# Design review: a minibinder against a bacterial N-acetyltransferase

The target was the bacterial enzyme that acetylates the N-terminal alanine of ribosomal protein bS18.

Target sequence: MAEKPPARIRKFVVGDINKILEIEEQAFPKTPYTKETFLNYANRLPDTFIIVESGKDIIGYIIFDMSGHVHSTAVKTGYRKKGFGKKLFKHALMCVEKKLWLEVRSKNRAAIEFYKRMGMKIISTIPGYYGNDDALILVLNHKK

Starting binder, 65 residues: EEEEEEEEEEEEEEERYLEYFEFIRKLIALIQENEDNPEIRRQIEELIREIPKKTGFARFASAFR

Predicted starting complex, target first:
Amino acid sequence: MAEKPPARIRKFVVGDINKILEIEEQAFPKTPYTKETFLNYANRLPDTFIIVESGKDIIGYIIFDMSGHVHSTAVKTGYRKKGFGKKLFKHALMCVEKKLWLEVRSKNRAAIEFYKRMGMKIISTIPGYYGNDDALILVLNHKK
Amino acid sequence: EEEEEEEEEEEEEEERYLEYFEFIRKLIALIQENEDNPEIRRQIEELIREIPKKTGFARFASAFR
């Protein structure tokens, strides 16, 4: 079994867009972000739209801001549970001063399990936020 | 003429959705800012629940996933 090249973290560049859209369609098939939405994030948050790659493969992304709000994150199907999401999440945590926070569909059990493994705690539930689904608000405070 | 009126109404409705979603995002930010005050978080949660929502398609879904 071939060893995968080390994971690398870098900023999104516009040439990545098609590969990001492929990941997005797999991760969020019913509600994917559009190309326009990603490009708007790249314009507004150029320093905190981050990808993880292995060799020449773009494996995942995270979009956050300096307040600690994680706007979106996804990892390519087939590469989950191999540490790529953790690497993205820890990068974001190292960038922000106090905490990371996010909202997630209550029915997205895989994401909730991942965030709990990263140490996030649920602090609020907003019934019906997504229409037919609740929002959970999760927070991870820095221990500093 | 009738098509133009439908397009204007649809565009105005989309703008109202965007405005409401941005307001709700600010309220969620206040929830985490008040992590240590459950009573304030509960009040903010109630405000969010009282705001009417429409199920958006892909455009509105980009604000709430």
């Amino acid at each position: 079994m071939a060893e995968k090249p080390p994971a690398r973290i870098r900023k999104f560049v516009v040439g990545d867009i098609n590969k990001i859209l492929e990941i997005e369609e797999q991760a969020f098939p019913k509600t994917p972000y559009t190309k326009e939405t990603f490009l708007n994030y790249a314009n507004r948050l150029p320093d905190t739209f981050i990808i993880v790659e292995s060799g020449k493969d773009i494996i995942g992304y995270i979009i956050f801001d300096m307040s600690g709000h994680v706007h979106s994150t996804a990892v390519k199907t087939g590469y989950r549970k191999k540490g790529f999401g953790k690497k993205l999440f820890k990068h974001a945590l190292m960038c922000v001063e106090k905490k990371l926070w996010l909202e997630v569909r209550s029915k997205n059990r895989a994401a909730i399990e991942f965030y709990k493994r990263m140490g996030m705690k649920i602090i609020s539930t907003i019934p019906g936020y997504y229409g037919n689904d609740d929002a959970l608000i999760l927070v991870l405070n820095h221990k500093k | 003429e009738e098509e133009e009126e439908e397009e204007e109404e649809e565009e105005e409705e989309e703008e109202r959705y965007l405005e409401y979603f941005e307001f709700i995002r600010k309220l969620i930010a206040l929830i985490q800012e008040n992590e240590d005050n459950p009573e304030i978080r509960r009040q903010i949660e109630e405000l969010i629940r009282e705001i009417p929502k429409k199920t958006g398609f892909a455009r509105f879904a980009s604000a709430f996933r």

The site spanned target strands carrying Trp101, Glu103, Ile123, Ile126 and Val139, loops carrying Lys99 and Tyr129, and a patch around Glu24, Phe28 and Tyr33. However plausible, the structures and binding effects described here were all computed, and none was measured.

## 1. Isoleucine 31 to glutamine

Changing binder isoleucine 31 to glutamine, in the first helix, was disfavored by the calculation. Ile31 had rested against target Ile123, a nonpolar contact that an amide may suit poorly. The variant could not be placed reliably, and the starting design remained the current lead.

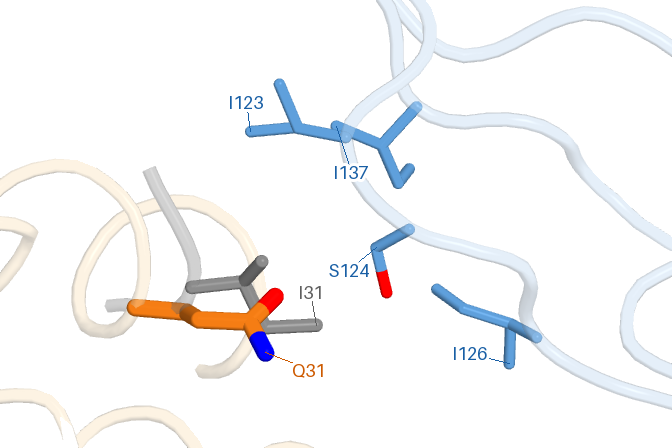
Isoleucine 31 (gray) to glutamine (orange), with target Ile123, Ile126 and Ile137 in blue. These views use one predicted model apiece and draw its polar contacts as dashes; the description keeps to bonds found in a majority of the models.

## 2. Glutamine 32 to valine

The modelled interaction got stronger on changing glutamine 32 to valine, and this became the current lead. Valine gave up a side-chain hydrogen bond to target Lys99, kept the backbone one, and touched Lys99 and Val139 as well as Trp101. A compact nonpolar group probably suited that surface. The binder also shifted, bringing its Phe21 onto target Tyr129 and easing its Ile31 away from target Ile123.

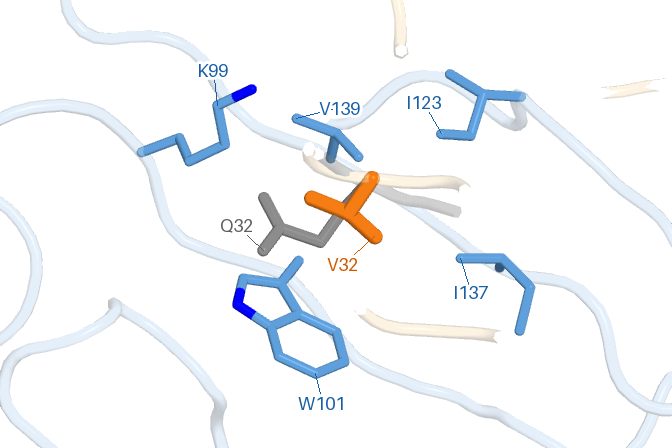
Glutamine 32 to valine, with target Lys99, Trp101 and Val139.

## 3. Phenylalanine 21 to isoleucine

Phenylalanine 21 to isoleucine, in the first helix, left the modelled interaction about the same and was not kept. The ring had touched target Tyr129, while isoleucine found no lasting partner, suggesting that this contact mattered little.

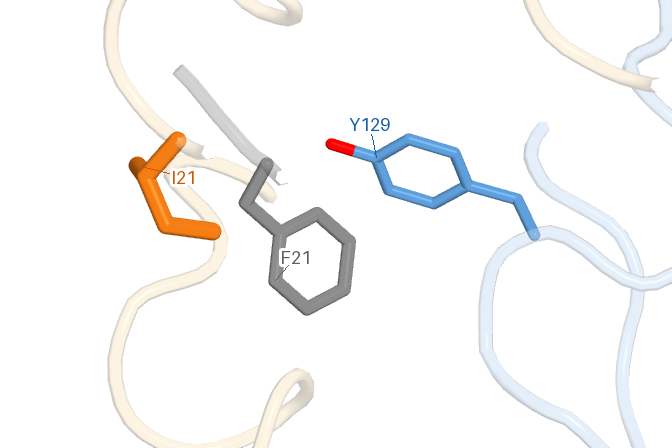
Phenylalanine 21 to isoleucine, with target Tyr129.

## 4. Phenylalanine 57 to valine

The calculation was indifferent to phenylalanine 57 to valine, in the third helix. The smaller side chain only grazed target Tyr129, where the ring had packed, apparently at little cost. The current lead kept Phe57.

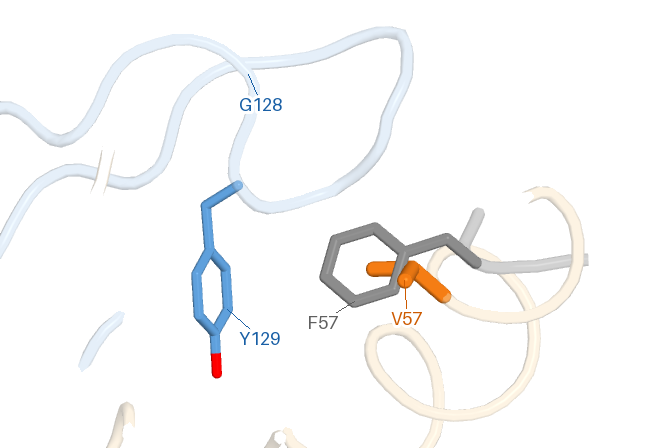
Phenylalanine 57 to valine, with target Gly128 and Tyr129.

## 5. Valine 32 to methionine

Valine 32 to methionine made the modelled interaction much weaker, so valine stayed. No dependable structure emerged to show why. Methionine may have been too long for the space beside target Lys99, Trp101 and Val139, consistent with valine also outperforming the longer glutamine.

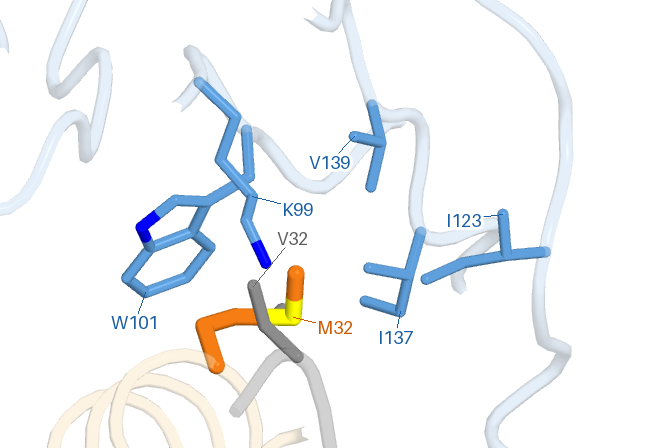
Valine 32 to methionine, with target Lys99, Trp101 and Val139.

## 6. Phenylalanine 64 to leucine and arginine 65 to lysine

This step changed phenylalanine 64 to leucine and arginine 65 to lysine in the binder's tail, with little computed effect. Leucine still lay against target Tyr129 and also reached Tyr130. Lysine preserved the salt bridge to target Glu24 and the packing against Phe28 and Tyr33, plausibly because it too is long and positive. Neither edit was carried forward.

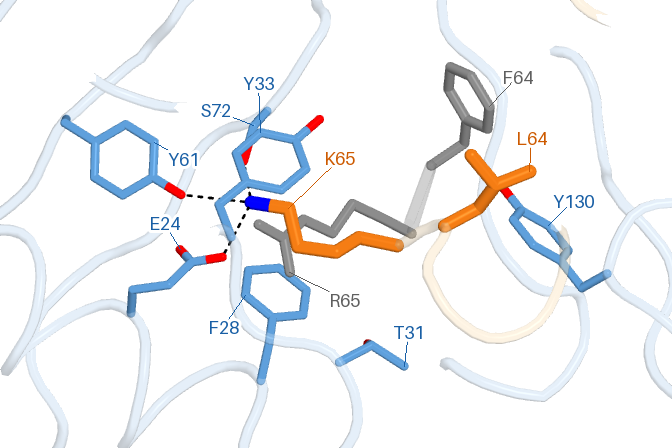
Phenylalanine 64 to leucine and arginine 65 to lysine, with target Glu24, Phe28, Tyr33 and Tyr130.

## 7. Phenylalanine 64 to alanine

Trimming phenylalanine 64 to alanine was neither favored nor disfavored by the calculation. Its packing against target Tyr129 disappeared, as did a backbone hydrogen bond from binder Ala63 to target Tyr33. The ring therefore seemed dispensable, although the current lead retained it.

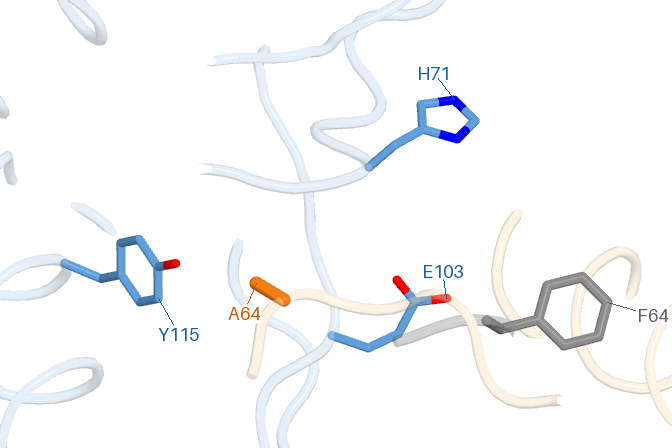
Phenylalanine 64 to alanine, with the old binder overlaid on the new pose and target His71, Glu103 and Tyr115.

## 8. Arginine 25 to histidine

Arginine 25 to histidine, in the first helix, was favored by the calculation and entered the current lead. Both side chains lay against target His69, but the hydrogen bond moved from His69 to Glu103. The shorter ring may have held a donor at a better distance from that carboxylate. Binder Arg49 also regained contact with target Pro127.

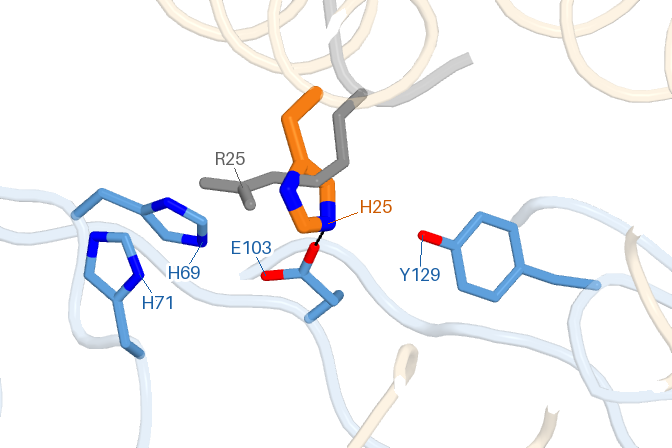
Arginine 25 to histidine, with target His69 and Glu103.

## 9. Glutamate 35 to serine

The modelled interaction got weaker with glutamate 35 to serine, which was dropped. From the loop after the first helix, glutamate had formed a salt bridge with target Lys99, hydrogen-bonded to Asn141 and leaned on Ile123. Serine merely brushed Ile123 and the binder shifted, suggesting a need for charge, reach or both.

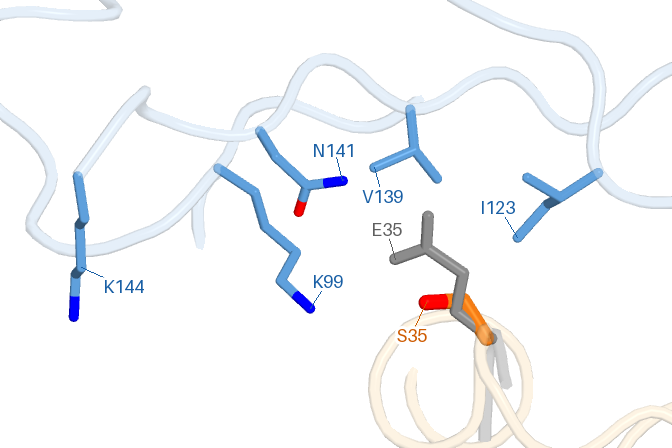
Glutamate 35 to serine, with target Lys99, Ile123 and Asn141.

## 10. Isoleucine 31 to threonine and serine 62 to asparagine

Together, isoleucine 31 to threonine and serine 62 to asparagine were disfavored by the calculation and discarded. Binder residue 31 stayed marginal to the interface, while residue 62 exchanged packing against target Thr31 for a hydrogen bond to Arg105. These contacts did not explain the decline, and neither edit was tested alone.

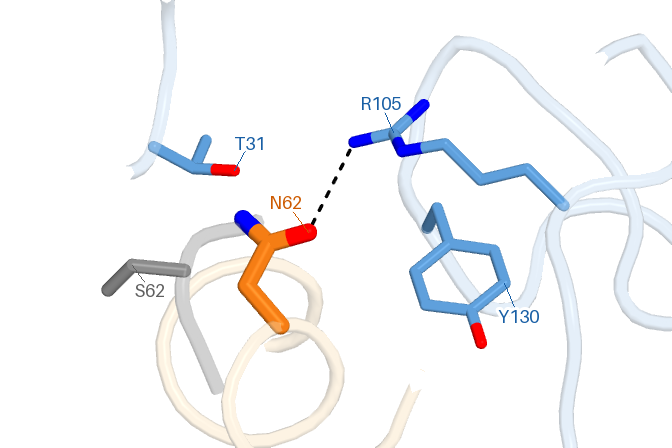
Serine 62 to asparagine, with target Thr31, Arg105 and Tyr130.

## 11. Glutamate 35 to arginine and isoleucine 48 to tryptophan

Pairing glutamate 35 to arginine with isoleucine 48 to tryptophan made the modelled interaction far weaker, and the current lead stood. Arginine might have been repelled by target Lys99, and tryptophan might have crowded target Ile126, where isoleucine had fitted. With no trustworthy pose, the two effects could not be separated.

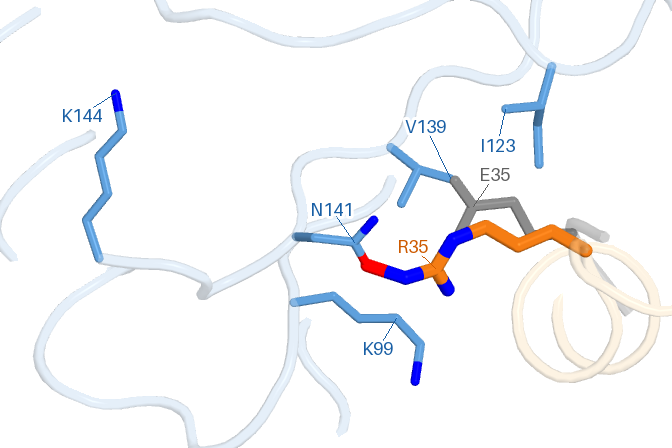
Glutamate 35 to arginine, with target Lys99, Ile123 and Asn141.

## 12. Isoleucine 31 to leucine

The calculation disfavored isoleucine 31 to leucine, so isoleucine stayed. Both only skimmed the target, but binder Glu35 lost its packing against target Ile123. Since the glutamine and threonine variants also fared worse, isoleucine's shape and nonpolar character may together have helped position its neighbors.

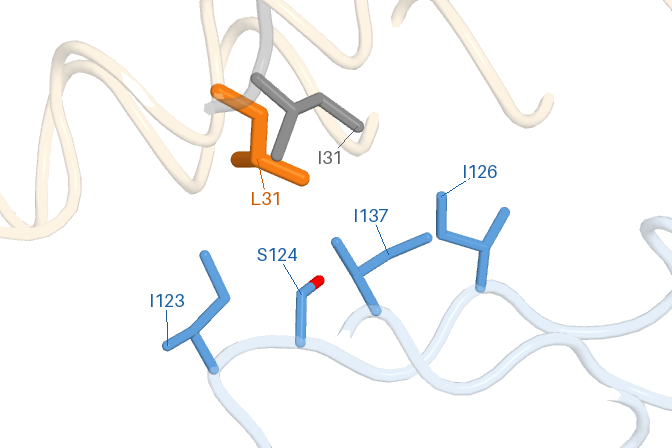
Isoleucine 31 to leucine, with target Ile123, Ser124 and Ile137.

## 13. Arginine 65 to glutamate

Arginine 65 to glutamate weakened the modelled interaction and was set aside. The salt bridge to target Glu24, the hydrogen bond to the Thr31 backbone and most of the aromatic packing were lost. A negative side chain was presumably unwelcome near Glu24, where lysine had been tolerated.

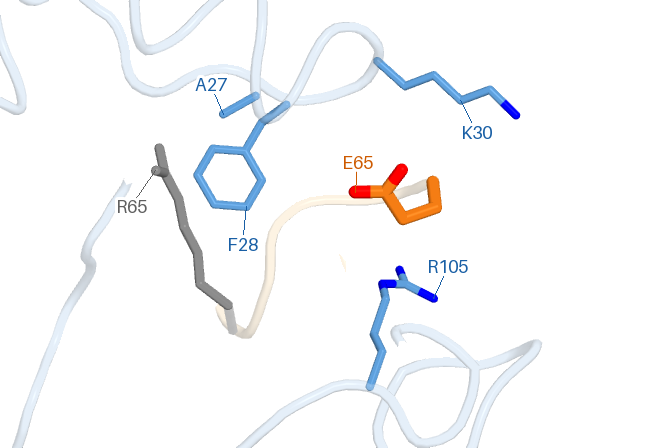
Arginine 65 to glutamate, with the old binder overlaid on the new pose and target Phe28 and Arg105.

## 14. Proline 52 to leucine

With proline 52 to leucine, the modelled interaction got much stronger, giving a new current lead. Proline had made no persistent contact, whereas leucine settled against target Tyr129. Binder Phe57 also engaged that ring, His25 packed against target Glu103, and the binder's Ser62 backbone bonded to target Arg105. Besides adding nonpolar contact, leucine may have steadied the second helix by supplying the backbone NH that proline lacks.

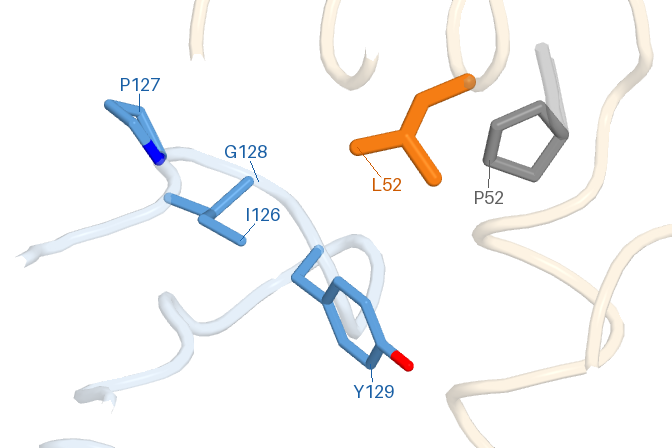
Proline 52 to leucine, with target Ile126, Pro127 and Tyr129.

## 15. Arginine 65 to tryptophan

Arginine 65 to tryptophan was disfavored by the calculation and not adopted. Arginine had bonded to target Glu24 and Ser72 while lying against Phe28 and Tyr33. Tryptophan held no stable contact and the binder moved, so aromatic bulk seemed a poor substitute for a flexible cation.

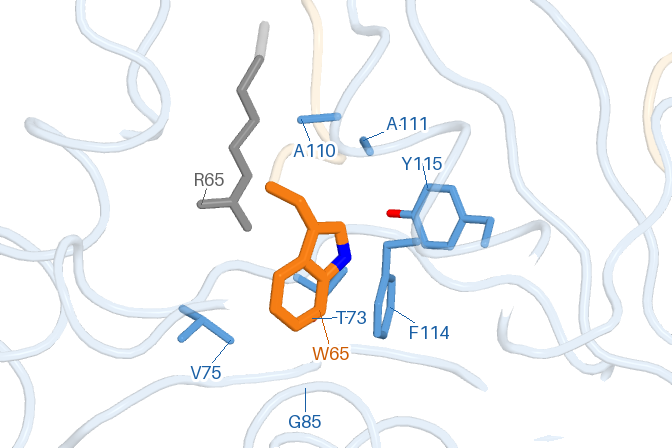
Arginine 65 to tryptophan, with the old binder overlaid on the new pose and target Thr73, Phe114 and Tyr115.

## 16. Arginine 65 to alanine

Shortening arginine 65 to alanine made the modelled interaction weaker, and arginine remained. Only a faint contact with target Phe28 survived at this position. Because alanine brings neither bulk nor opposing charge, the result suggested that arginine's own interactions were valuable.

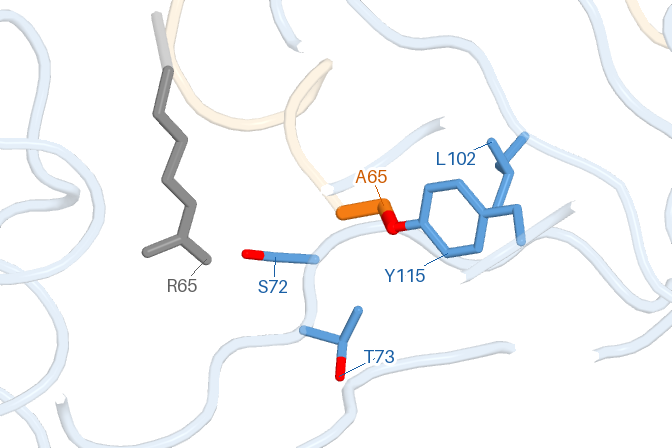
Arginine 65 to alanine, with the old binder overlaid on the new pose and target Ser72, Thr73 and Tyr115.

## 17. Isoleucine 28 to methionine and glutamate 45 to serine

The calculation favored isoleucine 28 to methionine combined with glutamate 45 to serine, and both joined the current lead. Methionine kept the contacts with target Trp101, Ile126, Tyr129 and Ile137 and added Glu103. Serine hydrogen-bonded to the backbone of target Thr125, replacing glutamate's bond to Ser124. Either the flexible packing or the short polar link could have helped, and this step isolated neither.

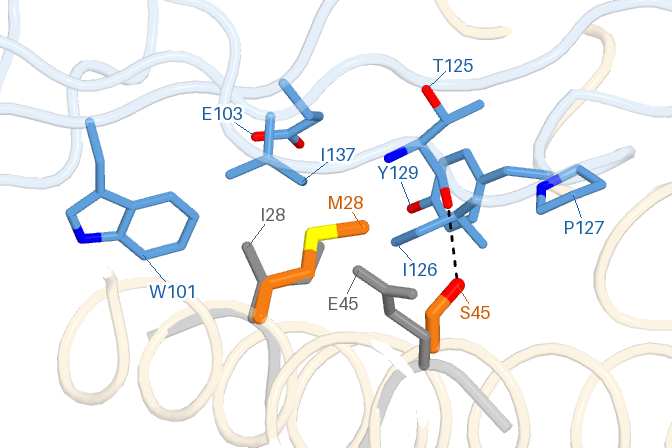
Isoleucine 28 to methionine and glutamate 45 to serine, with target Trp101, Glu103, Thr125 and Tyr129.

## 18. Serine 45 to arginine and arginine 49 to glutamine

Serine 45 to arginine with arginine 49 to glutamine left the modelled interaction essentially unchanged, and neither was kept. Binder residue 45 traded its bond to target Thr125 for packing against Ile126 and Pro127, perhaps an even exchange. Glutamine touched Pro127 as arginine had.

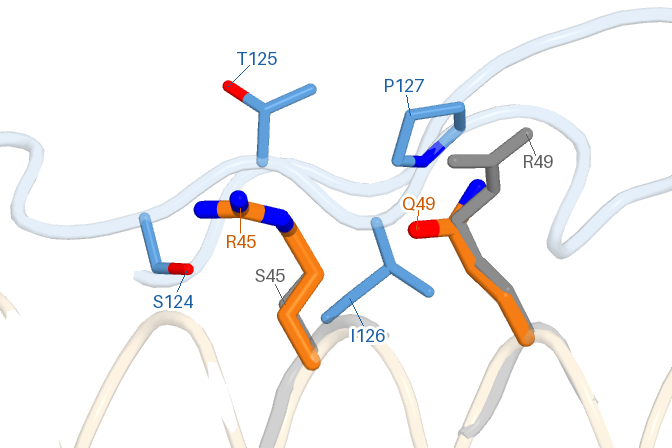
Serine 45 to arginine and arginine 49 to glutamine, with target Thr125, Ile126 and Pro127.

## What the target wants from a binder

The best design came from step 17, with a modelled interaction far stronger than the start's. It carried His25, Met28, Val32, Ser45 and Leu52.

Final sequence: EEEEEEEEEEEEEEERYLEYFEFIHKLMALIVENEDNPEIRRQISELIREILKKTGFARFASAFR

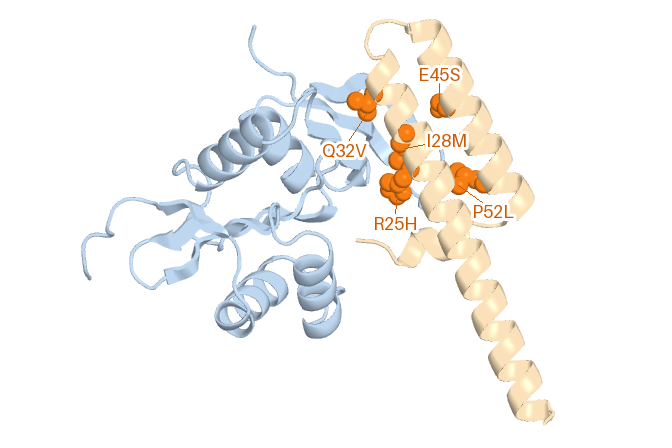
The final complex, with the target pale blue, the binder pale orange and side chains that differ from the start as orange spheres.

The predictions favored a nonpolar center: compact valine at binder position 32 against target Trp101 and Val139, leucine at 52 against Tyr129, and aliphatic side chains at 28 and 48 over Ile126. Around it, they favored histidine at 25 for target Glu103, glutamate at 35 for Lys99 and Lys121, and a long positive side chain at 65 for Glu24. The binder's rings at 21, 57 and 64 appeared replaceable when tested.

The calculation argued against methionine at 32, proline at 52, serine at 35, losing the positive charge at 65, and replacing Ile31, even though that residue had little direct contact with the target.